# Nanobody edits against a Sulfurimonas HP0268 domain-containing protein

Target, the HP0268 domain-containing protein from Sulfurimonas: MDLKFARTDLDAKPKKADLAKLDAEVAKNDSIIFYFDRENSHKDLLELQDHYEAMGKSFYMSEVKYGLSDNDYMYQVHIMS

Starting nanobody binder, numbered sequentially along its chain: QLQLVESGGGLVQAGGSLRLSCTASGRYLVMGWFRQGPGKEREFVARIDWRVGVTYYADSVKGRFTISRDNAKNTLYLQMNSLKSEDTAVYYCAAQGFGGLFEESDYGSWGKGTRVTVSS

A model of the two together, with the target as the first chain:
Amino acid sequence: MDLKFARTDLDAKPKKADLAKLDAEVAKNDSIIFYFDRENSHKDLLELQDHYEAMGKSFYMSEVKYGLSDNDYMYQVHIMS
Amino acid sequence: QLQLVESGGGLVQAGGSLRLSCTASGRYLVMGWFRQGPGKEREFVARIDWRVGVTYYADSVKGRFTISRDNAKNTLYLQMNSLKSEDTAVYYCAAQGFGGLFEESDYGSWGKGTRVTVSS
Repeated sequence: MDLKFARTDLDAKPKKADLAKLDAEVAKNDSIIFYFDRENSHKDLLELQDHYEAMGKSFYMSEVKYGLSDNDYMYQVHIMS
Repeated sequence: QLQLVESGGGLVQAGGSLRLSCTASGRYLVMGWFRQGPGKEREFVARIDWRVGVTYYADSVKGRFTISRDNAKNTLYLQMNSLKSEDTAVYYCAAQGFGGLFEESDYGSWGKGTRVTVSS
């Protein structure tokens, strides 16, 4: 599983998302939203879903657009206890 | 070009309240407040997801501080109640254009800060 956060600059490389840091934040918060880059594979996002659902968390993902191009999207992930 | 301008800092007695404002020139997915006390590293205070309004707080401020926003004014607020001397700091407004967590490096836009002094 090789996860990347959504970019703050489209010319930049996306920042790696560390699963241990994600887990720490999920443990501290009853509800948390992450934004993942369009380059993340659906396989990796499904693995992430399985990971949190195995912990008893709810996992909701949607594509959200931030621009006019078909490629100007990111994955909004909402994890709830 | 994203600009963030804080206001509302000042001197307040312990147990008092203060409201900080941050006016933004653009749209963001996430906004938040950080603070830097004397001799300390800058630390996370509060965050709001602009789209859904979900909020997060550092443990040290939970129950005393409230982050909120006014979409019409494109303004972020931090209501600080039951202030303590340890809340003395320069408070910074910060924003993420896209994703990240709660660390300073996750925020790409920053204000210049507003000073809050809590006297005992």

All structures and binding outcomes here are computed predictions, untested by experiment.

## Trial 1: Phe102Val

Binder Phe102 rests against target Glu25 and Ile32. What does Phe102Val do to the interaction?

Prediction: It loosens the modelled interaction, so the starting design remains the running best. The variant cannot be placed reliably on the target, perhaps because valine covers less surface than the ring.

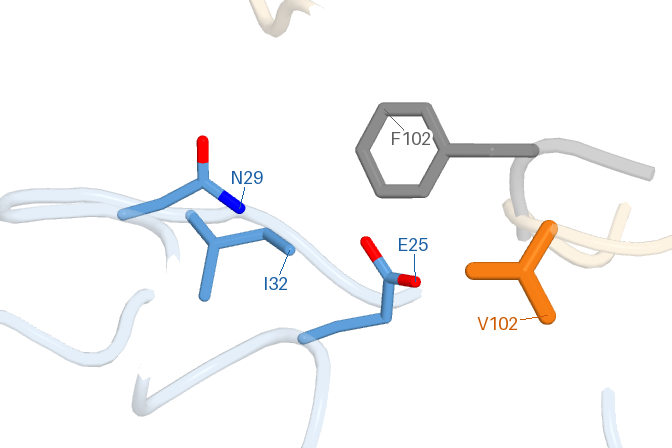
Phe102Val near target Glu25, Asn29 and Ile32, with the old side chain gray, the new one orange and target residues blue. Here and below, any dashes link polar atoms that lie close in one sampled model; the text goes by what most predictions agree on, which may be fewer bonds.

## Trial 2: Leu101Phe

Binder Leu101 sits among target Phe5, Lys21, Leu22 and Phe34. Does Leu101Phe reduce affinity?

Prediction: No, it greatly raises predicted affinity and is carried forward. Phe101 keeps those partners and adds target Glu25, probably filling this largely nonpolar pocket more fully. Binder Tyr28 gains a backbone hydrogen bond to target Tyr66, while binder Tyr56 moves its hydrogen bond along the target backbone from Ile33 to Ser31.

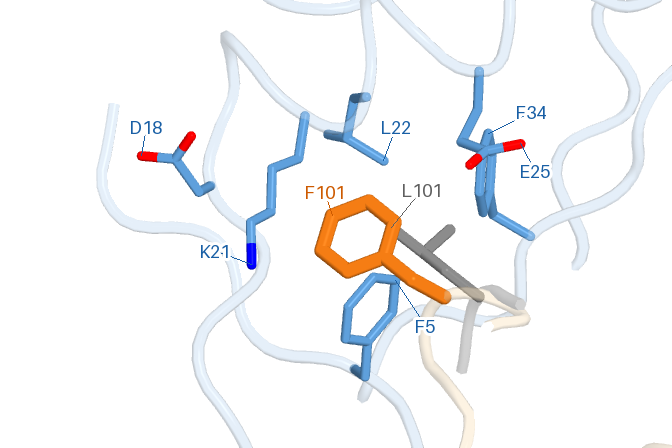
Leu101Phe with target Phe5, Lys21, Leu22, Glu25 and Phe34.

## Trial 3: Phe101Trp

Binder Phe101 now touches target Phe5, Lys21, Leu22, Glu25 and Phe34. How would Phe101Trp fare against the running best?

Prediction: Likely far worse. Tryptophan reaches target Ala17 but leaves Phe34, the binder shifts, and its Arg27 and Tyr28 lose their hold on target Tyr66. The double ring may be too bulky to sit as phenylalanine does.

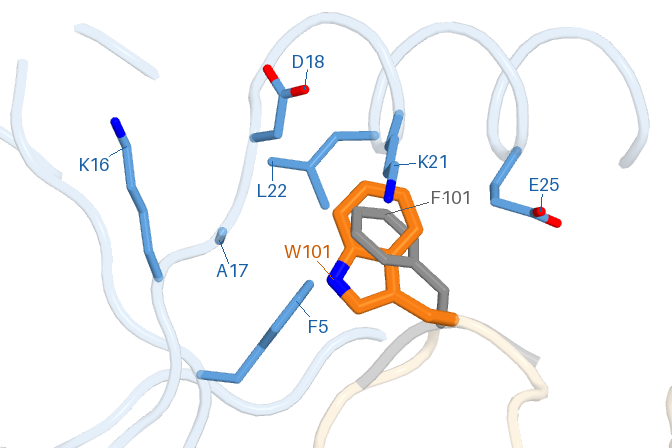
Phe101Trp with target Phe5, Ala17, Lys21, Leu22 and Glu25.

## Trial 4: Gly99Ile

Binder Gly99 hydrogen-bonds to target Ala6, backbone to backbone. Is binding lower or higher after Gly99Ile?

Prediction: Computed binding is much lower, and no dependable bound arrangement emerges. Glycine probably allows a close approach of the backbones that a branched side chain would obstruct.

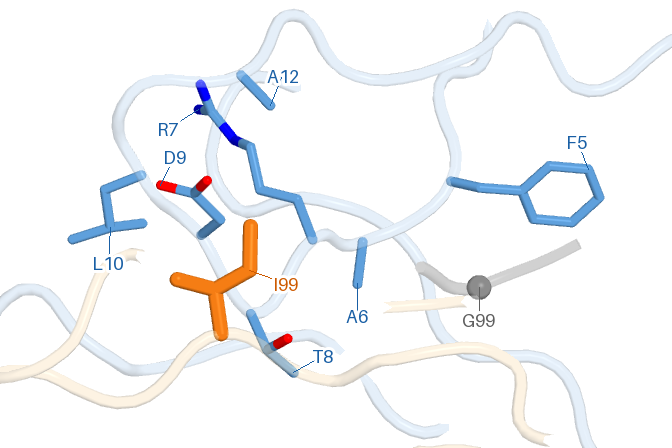
Gly99Ile laid onto the earlier design's pose, near target Phe5, Ala6, Arg7 and Thr8.

## Trial 5: Leu29Phe

Binder Leu29 nestles against target Thr8, Tyr35, Tyr66 and Met74. Should Leu29Phe be avoided?

Prediction: Yes, expected binding drops sharply. The ring gains target Ala6 and loses Tyr66 while keeping the other partners. Both side chains are nonpolar, so a poorer match of shape is the likely cause.

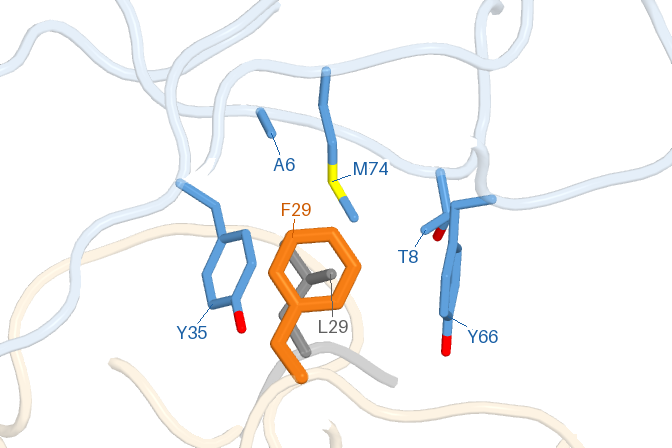
Leu29Phe with target Ala6, Thr8, Tyr35, Tyr66 and Met74.

## Trial 6: Phe101Ile

Binder Phe101 lies between target Phe5, Phe34 and the helix bearing Lys21, Leu22 and Glu25. What does Phe101Ile do to the interaction?

Prediction: It greatly loosens the modelled interaction. Isoleucine touches only target Ile32 and Phe34, the pose moves, and binder Arg27 parts from target Tyr66. The smaller, branched side chain seems unable to span the pocket.

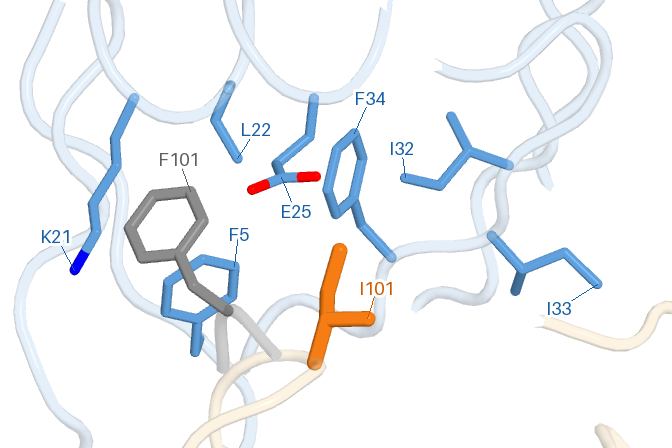
Phe101Ile with target Phe5, Lys21, Leu22, Ile32 and Phe34.

## Trial 7: Tyr28Ile

The backbone of binder Tyr28 hydrogen-bonds to target Tyr66. Does Tyr28Ile reduce affinity?

Prediction: Yes, predicted affinity falls. Ile28 makes no lasting target contact, and the binder resettles: its Val30 and Phe98 meet target Tyr35, while its Leu29 leaves target Thr8 and Tyr35. An aromatic ring here may help shape the binder's loop.

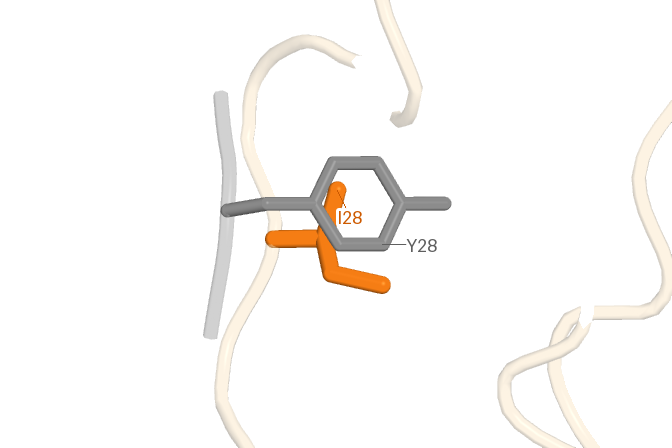
Tyr28Ile, with the old binder laid onto the new pose and no target residue close enough to draw.

## Trial 8: Phe102Ile

In the running best, binder Phe102 leans on target Ile32 and Phe34. How would a binder carrying Phe102Ile compare?

Prediction: Likely far worse, with no trustworthy placement on the target. As with valine, nonpolar character alone falls short, suggesting that this strand surface prefers a broad, flat ring.

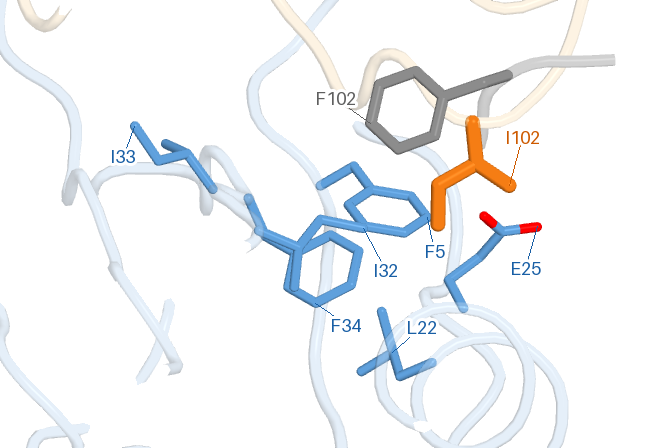
Phe102Ile with target Leu22, Glu25, Ile32 and Phe34.

## Trial 9: Asp49Ile

Binder Asp49 touches target Ile33 and hydrogen-bonds to target Tyr35. Is binding lower or higher after Asp49Ile?

Prediction: Computed binding is lower. Isoleucine touches both residues, but its side chain cannot accept a hydrogen bond, which may explain the decline. Binder Val52 also loses target Ile33, and binder Tyr28 loses its bond to target Tyr66.

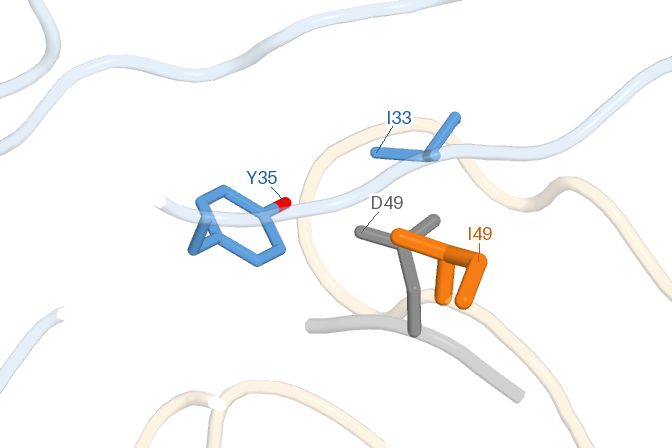
Asp49Ile with target Ile33 and Tyr35.

## Trial 10: Arg27Phe

Binder Arg27 lies along target Thr8 and Tyr66, hydrogen-bonds to the latter's backbone and forms a salt bridge with target Asp72. Should Arg27Phe be avoided?

Prediction: Yes, expected binding drops steeply. Phe27 only grazes target Tyr66, and binder Tyr28, Leu29 and Tyr56 lose contacts too. The ring lacks arginine's charge and hydrogen-bond donors, which probably help anchor this loop.

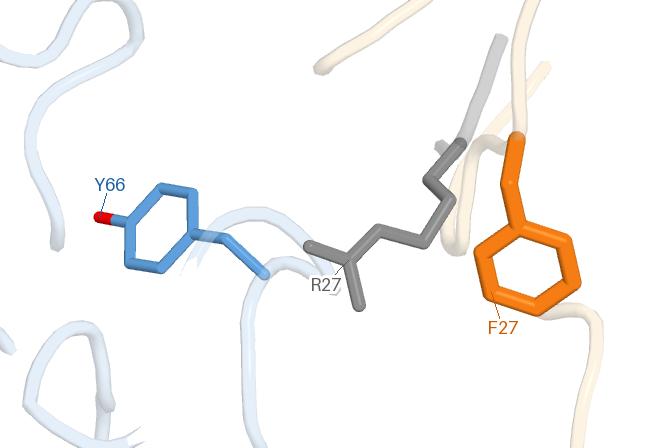
Arg27Phe near target Tyr66, with the old binder laid onto the new pose.

## Trial 11: Phe101Tyr

The ring of binder Phe101 meets target Phe5, Lys21, Leu22, Glu25 and Phe34. What does Phe101Tyr do to the interaction?

Prediction: It severely loosens the modelled interaction, leaving the binder's position uncertain. Tyrosine adds only a hydroxyl, so the pocket may lack the room or a hydrogen-bond partner for it.

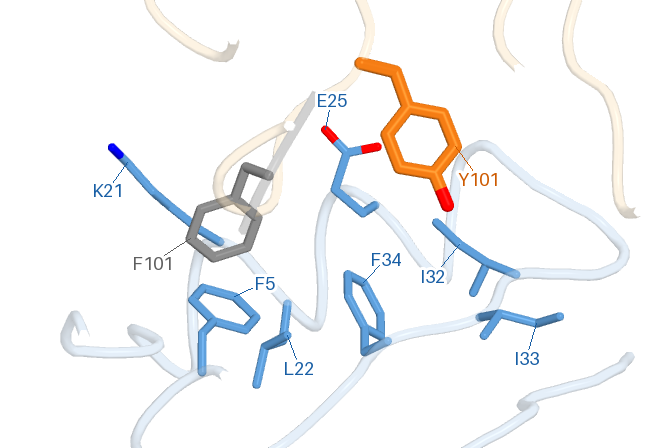
Phe101Tyr laid onto the earlier design's pose, near target Phe5, Lys21, Leu22, Glu25 and Phe34.

## Trial 12: Leu29Ile

Binder Leu29 contacts target Thr8, Tyr35, Tyr66 and Met74. Does Leu29Ile reduce affinity?

Prediction: Yes, predicted affinity falls a long way. Isoleucine trades target Tyr66 for Ala6 and Arg7, and binder Tyr28 loses its bond to that tyrosine. Phenylalanine at position 29 also gives up target Tyr66, so leucine's shape may matter for reaching it.

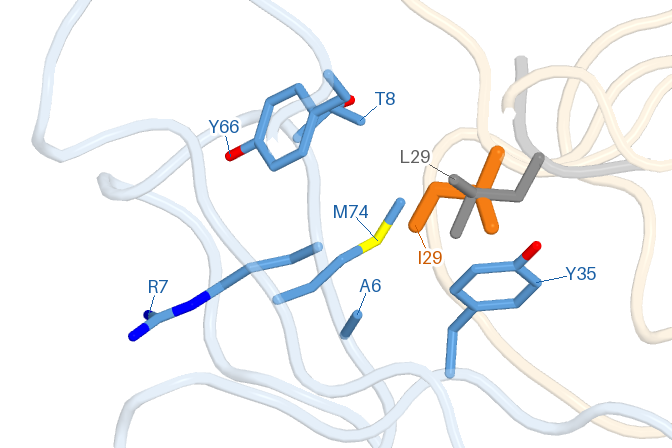
Leu29Ile with target Ala6, Arg7, Thr8, Tyr35, Tyr66 and Met74.

## Trial 13: Phe101His

Binder Phe101 occupies the pocket lined by target Phe5, Lys21, Leu22, Glu25 and Phe34. How would Phe101His fare against the running best?

Prediction: Likely far worse, and no convincing complex results. Histidine is aromatic but smaller and more polar, and burying its nitrogens among nonpolar groups is probably costly.

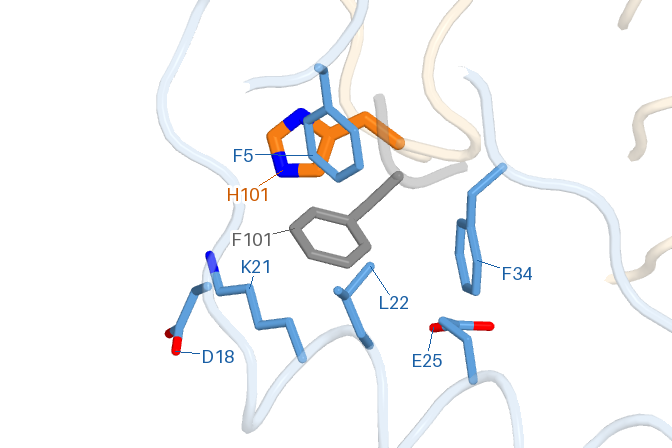
Phe101His with target Phe5, Lys21, Leu22, Glu25 and Phe34.

## Trial 14: Phe98Lys

Binder Phe98 rests on target Arg7 and Ala12. Is binding lower or higher after Phe98Lys?

Prediction: Computed binding is much lower. Lysine keeps only target Arg7, where the positive charges may repel. Binder Phe101 loses target Phe34, and binder Arg27 its hydrogen bond to target Tyr66. Gains elsewhere, including a salt bridge from binder Glu103 to target Lys21, evidently do not compensate.

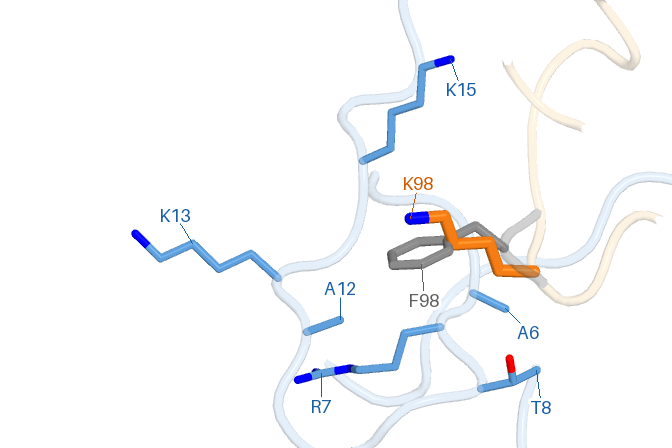
Phe98Lys with target Arg7, Thr8, Ala12, Lys13 and Lys15.

## Trial 15: Arg47Ser

Binder Arg47 only brushes target Ile32. Should Arg47Ser be avoided?

Prediction: Yes, expected binding drops heavily, and the variant finds no reliable position on the target. So faint a contact does not explain the loss, though arginine may support the binder's own loops.

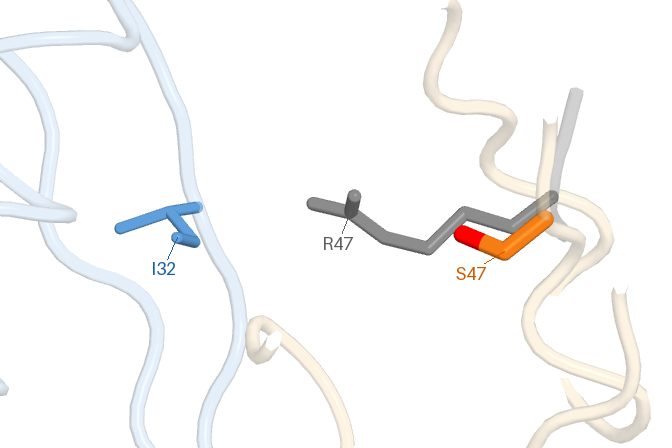
Arg47Ser with target Ile32.

## Trial 16: Tyr28Phe

Binder Tyr28 engages target Tyr66 through a hydrogen bond from its own backbone. What does Tyr28Phe do to the interaction?

Prediction: It tightens the modelled interaction and joins Leu101Phe in the running best. Phe28 merely skims target Tyr66, and binder Tyr56 settles against target Ser31. Binder Leu29 and Gly97 lose contacts with target Thr8, and binder Phe98 with target Ala12. These changes do not readily explain the gain, although the retained ring may preserve the loop's shape.

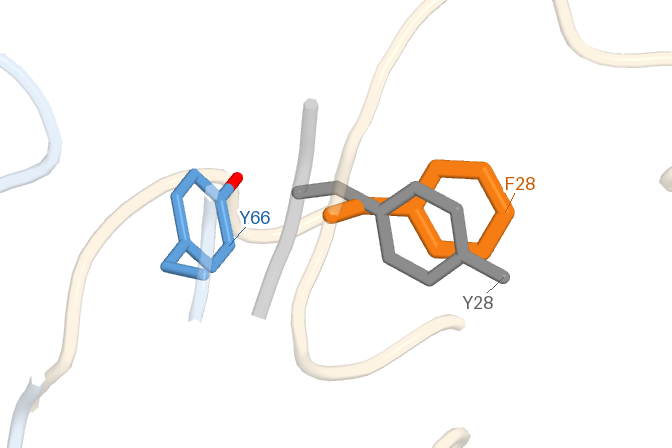
Tyr28Phe with target Tyr66.

## Trial 17: Phe98Asp

Binder Phe98 now lies against target Arg7 and Thr8. Does Phe98Asp reduce affinity?

Prediction: No, it raises predicted affinity and is kept. Aspartate stays against target Arg7 and hydrogen-bonds to both the backbone and side chain of target Thr8, while binder Tyr56 loses target Ile32. The new bonds and a negative charge beside arginine probably help, consistent with lysine's poor showing here.

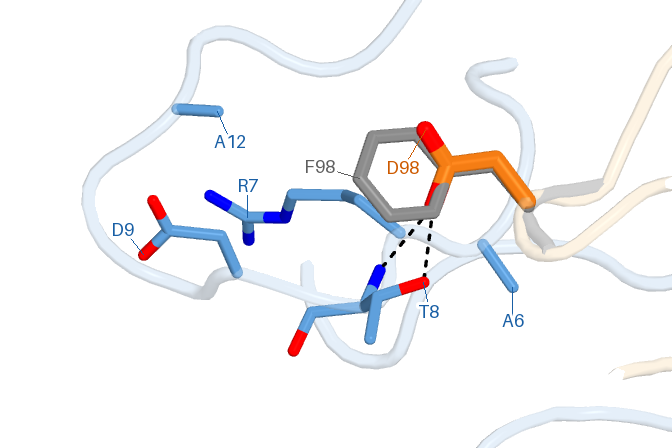
Phe98Asp with target Ala6, Arg7, Thr8, Asp9 and Ala12.

## Which design ranks highest overall?

The design carrying Tyr28Phe + Phe98Asp + Leu101Phe is predicted to bind far better than the start, and its interface is modelled with confidence.

Its sequence: QLQLVESGGGLVQAGGSLRLSCTASGRFLVMGWFRQGPGKEREFVARIDWRVGVTYYADSVKGRFTISRDNAKNTLYLQMNSLKSEDTAVYYCAAQGDGGFFEESDYGSWGKGTRVTVSS

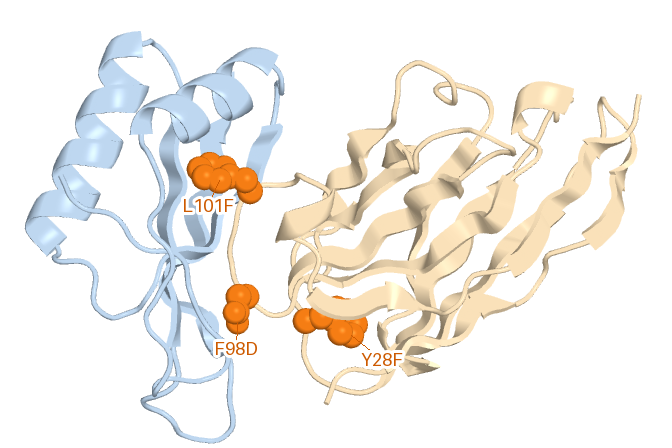
The whole final complex, with the target pale blue, the binder pale orange and side chains that differ from the start as orange spheres.

## What does this target want from a binder?

The predictions favor phenylalanine at binder position 101, between target Phe5, Phe34 and the helix carrying Lys21 and Leu22. Leucine, isoleucine, tryptophan, tyrosine and histidine all rank far below it. Next door, binder Phe102 covers target Ile32 and Phe34 and is preferred to valine or isoleucine.

Along the target loop from Ala6 to Thr8, they favor glycine at binder position 99 for backbone pairing and a hydrogen-bonding aspartate at 98. Around target Tyr35 and Tyr66, they favor binder Leu29 for shape, Asp49 for its hydrogen bond, arginine at 27 and a ring at 28, preferably phenylalanine. Binder Arg51, Val52, Val54, Tyr56 and Gly97 also contact the target in the final model, but no trial varies them.

The predictions argue against bulk at binder position 99, positive charge beside target Arg7, and polar or oversized rings in the pocket. They also urge care with edits that look harmless, such as Leu29Ile or shortening binder Arg47, which scarcely reaches the target.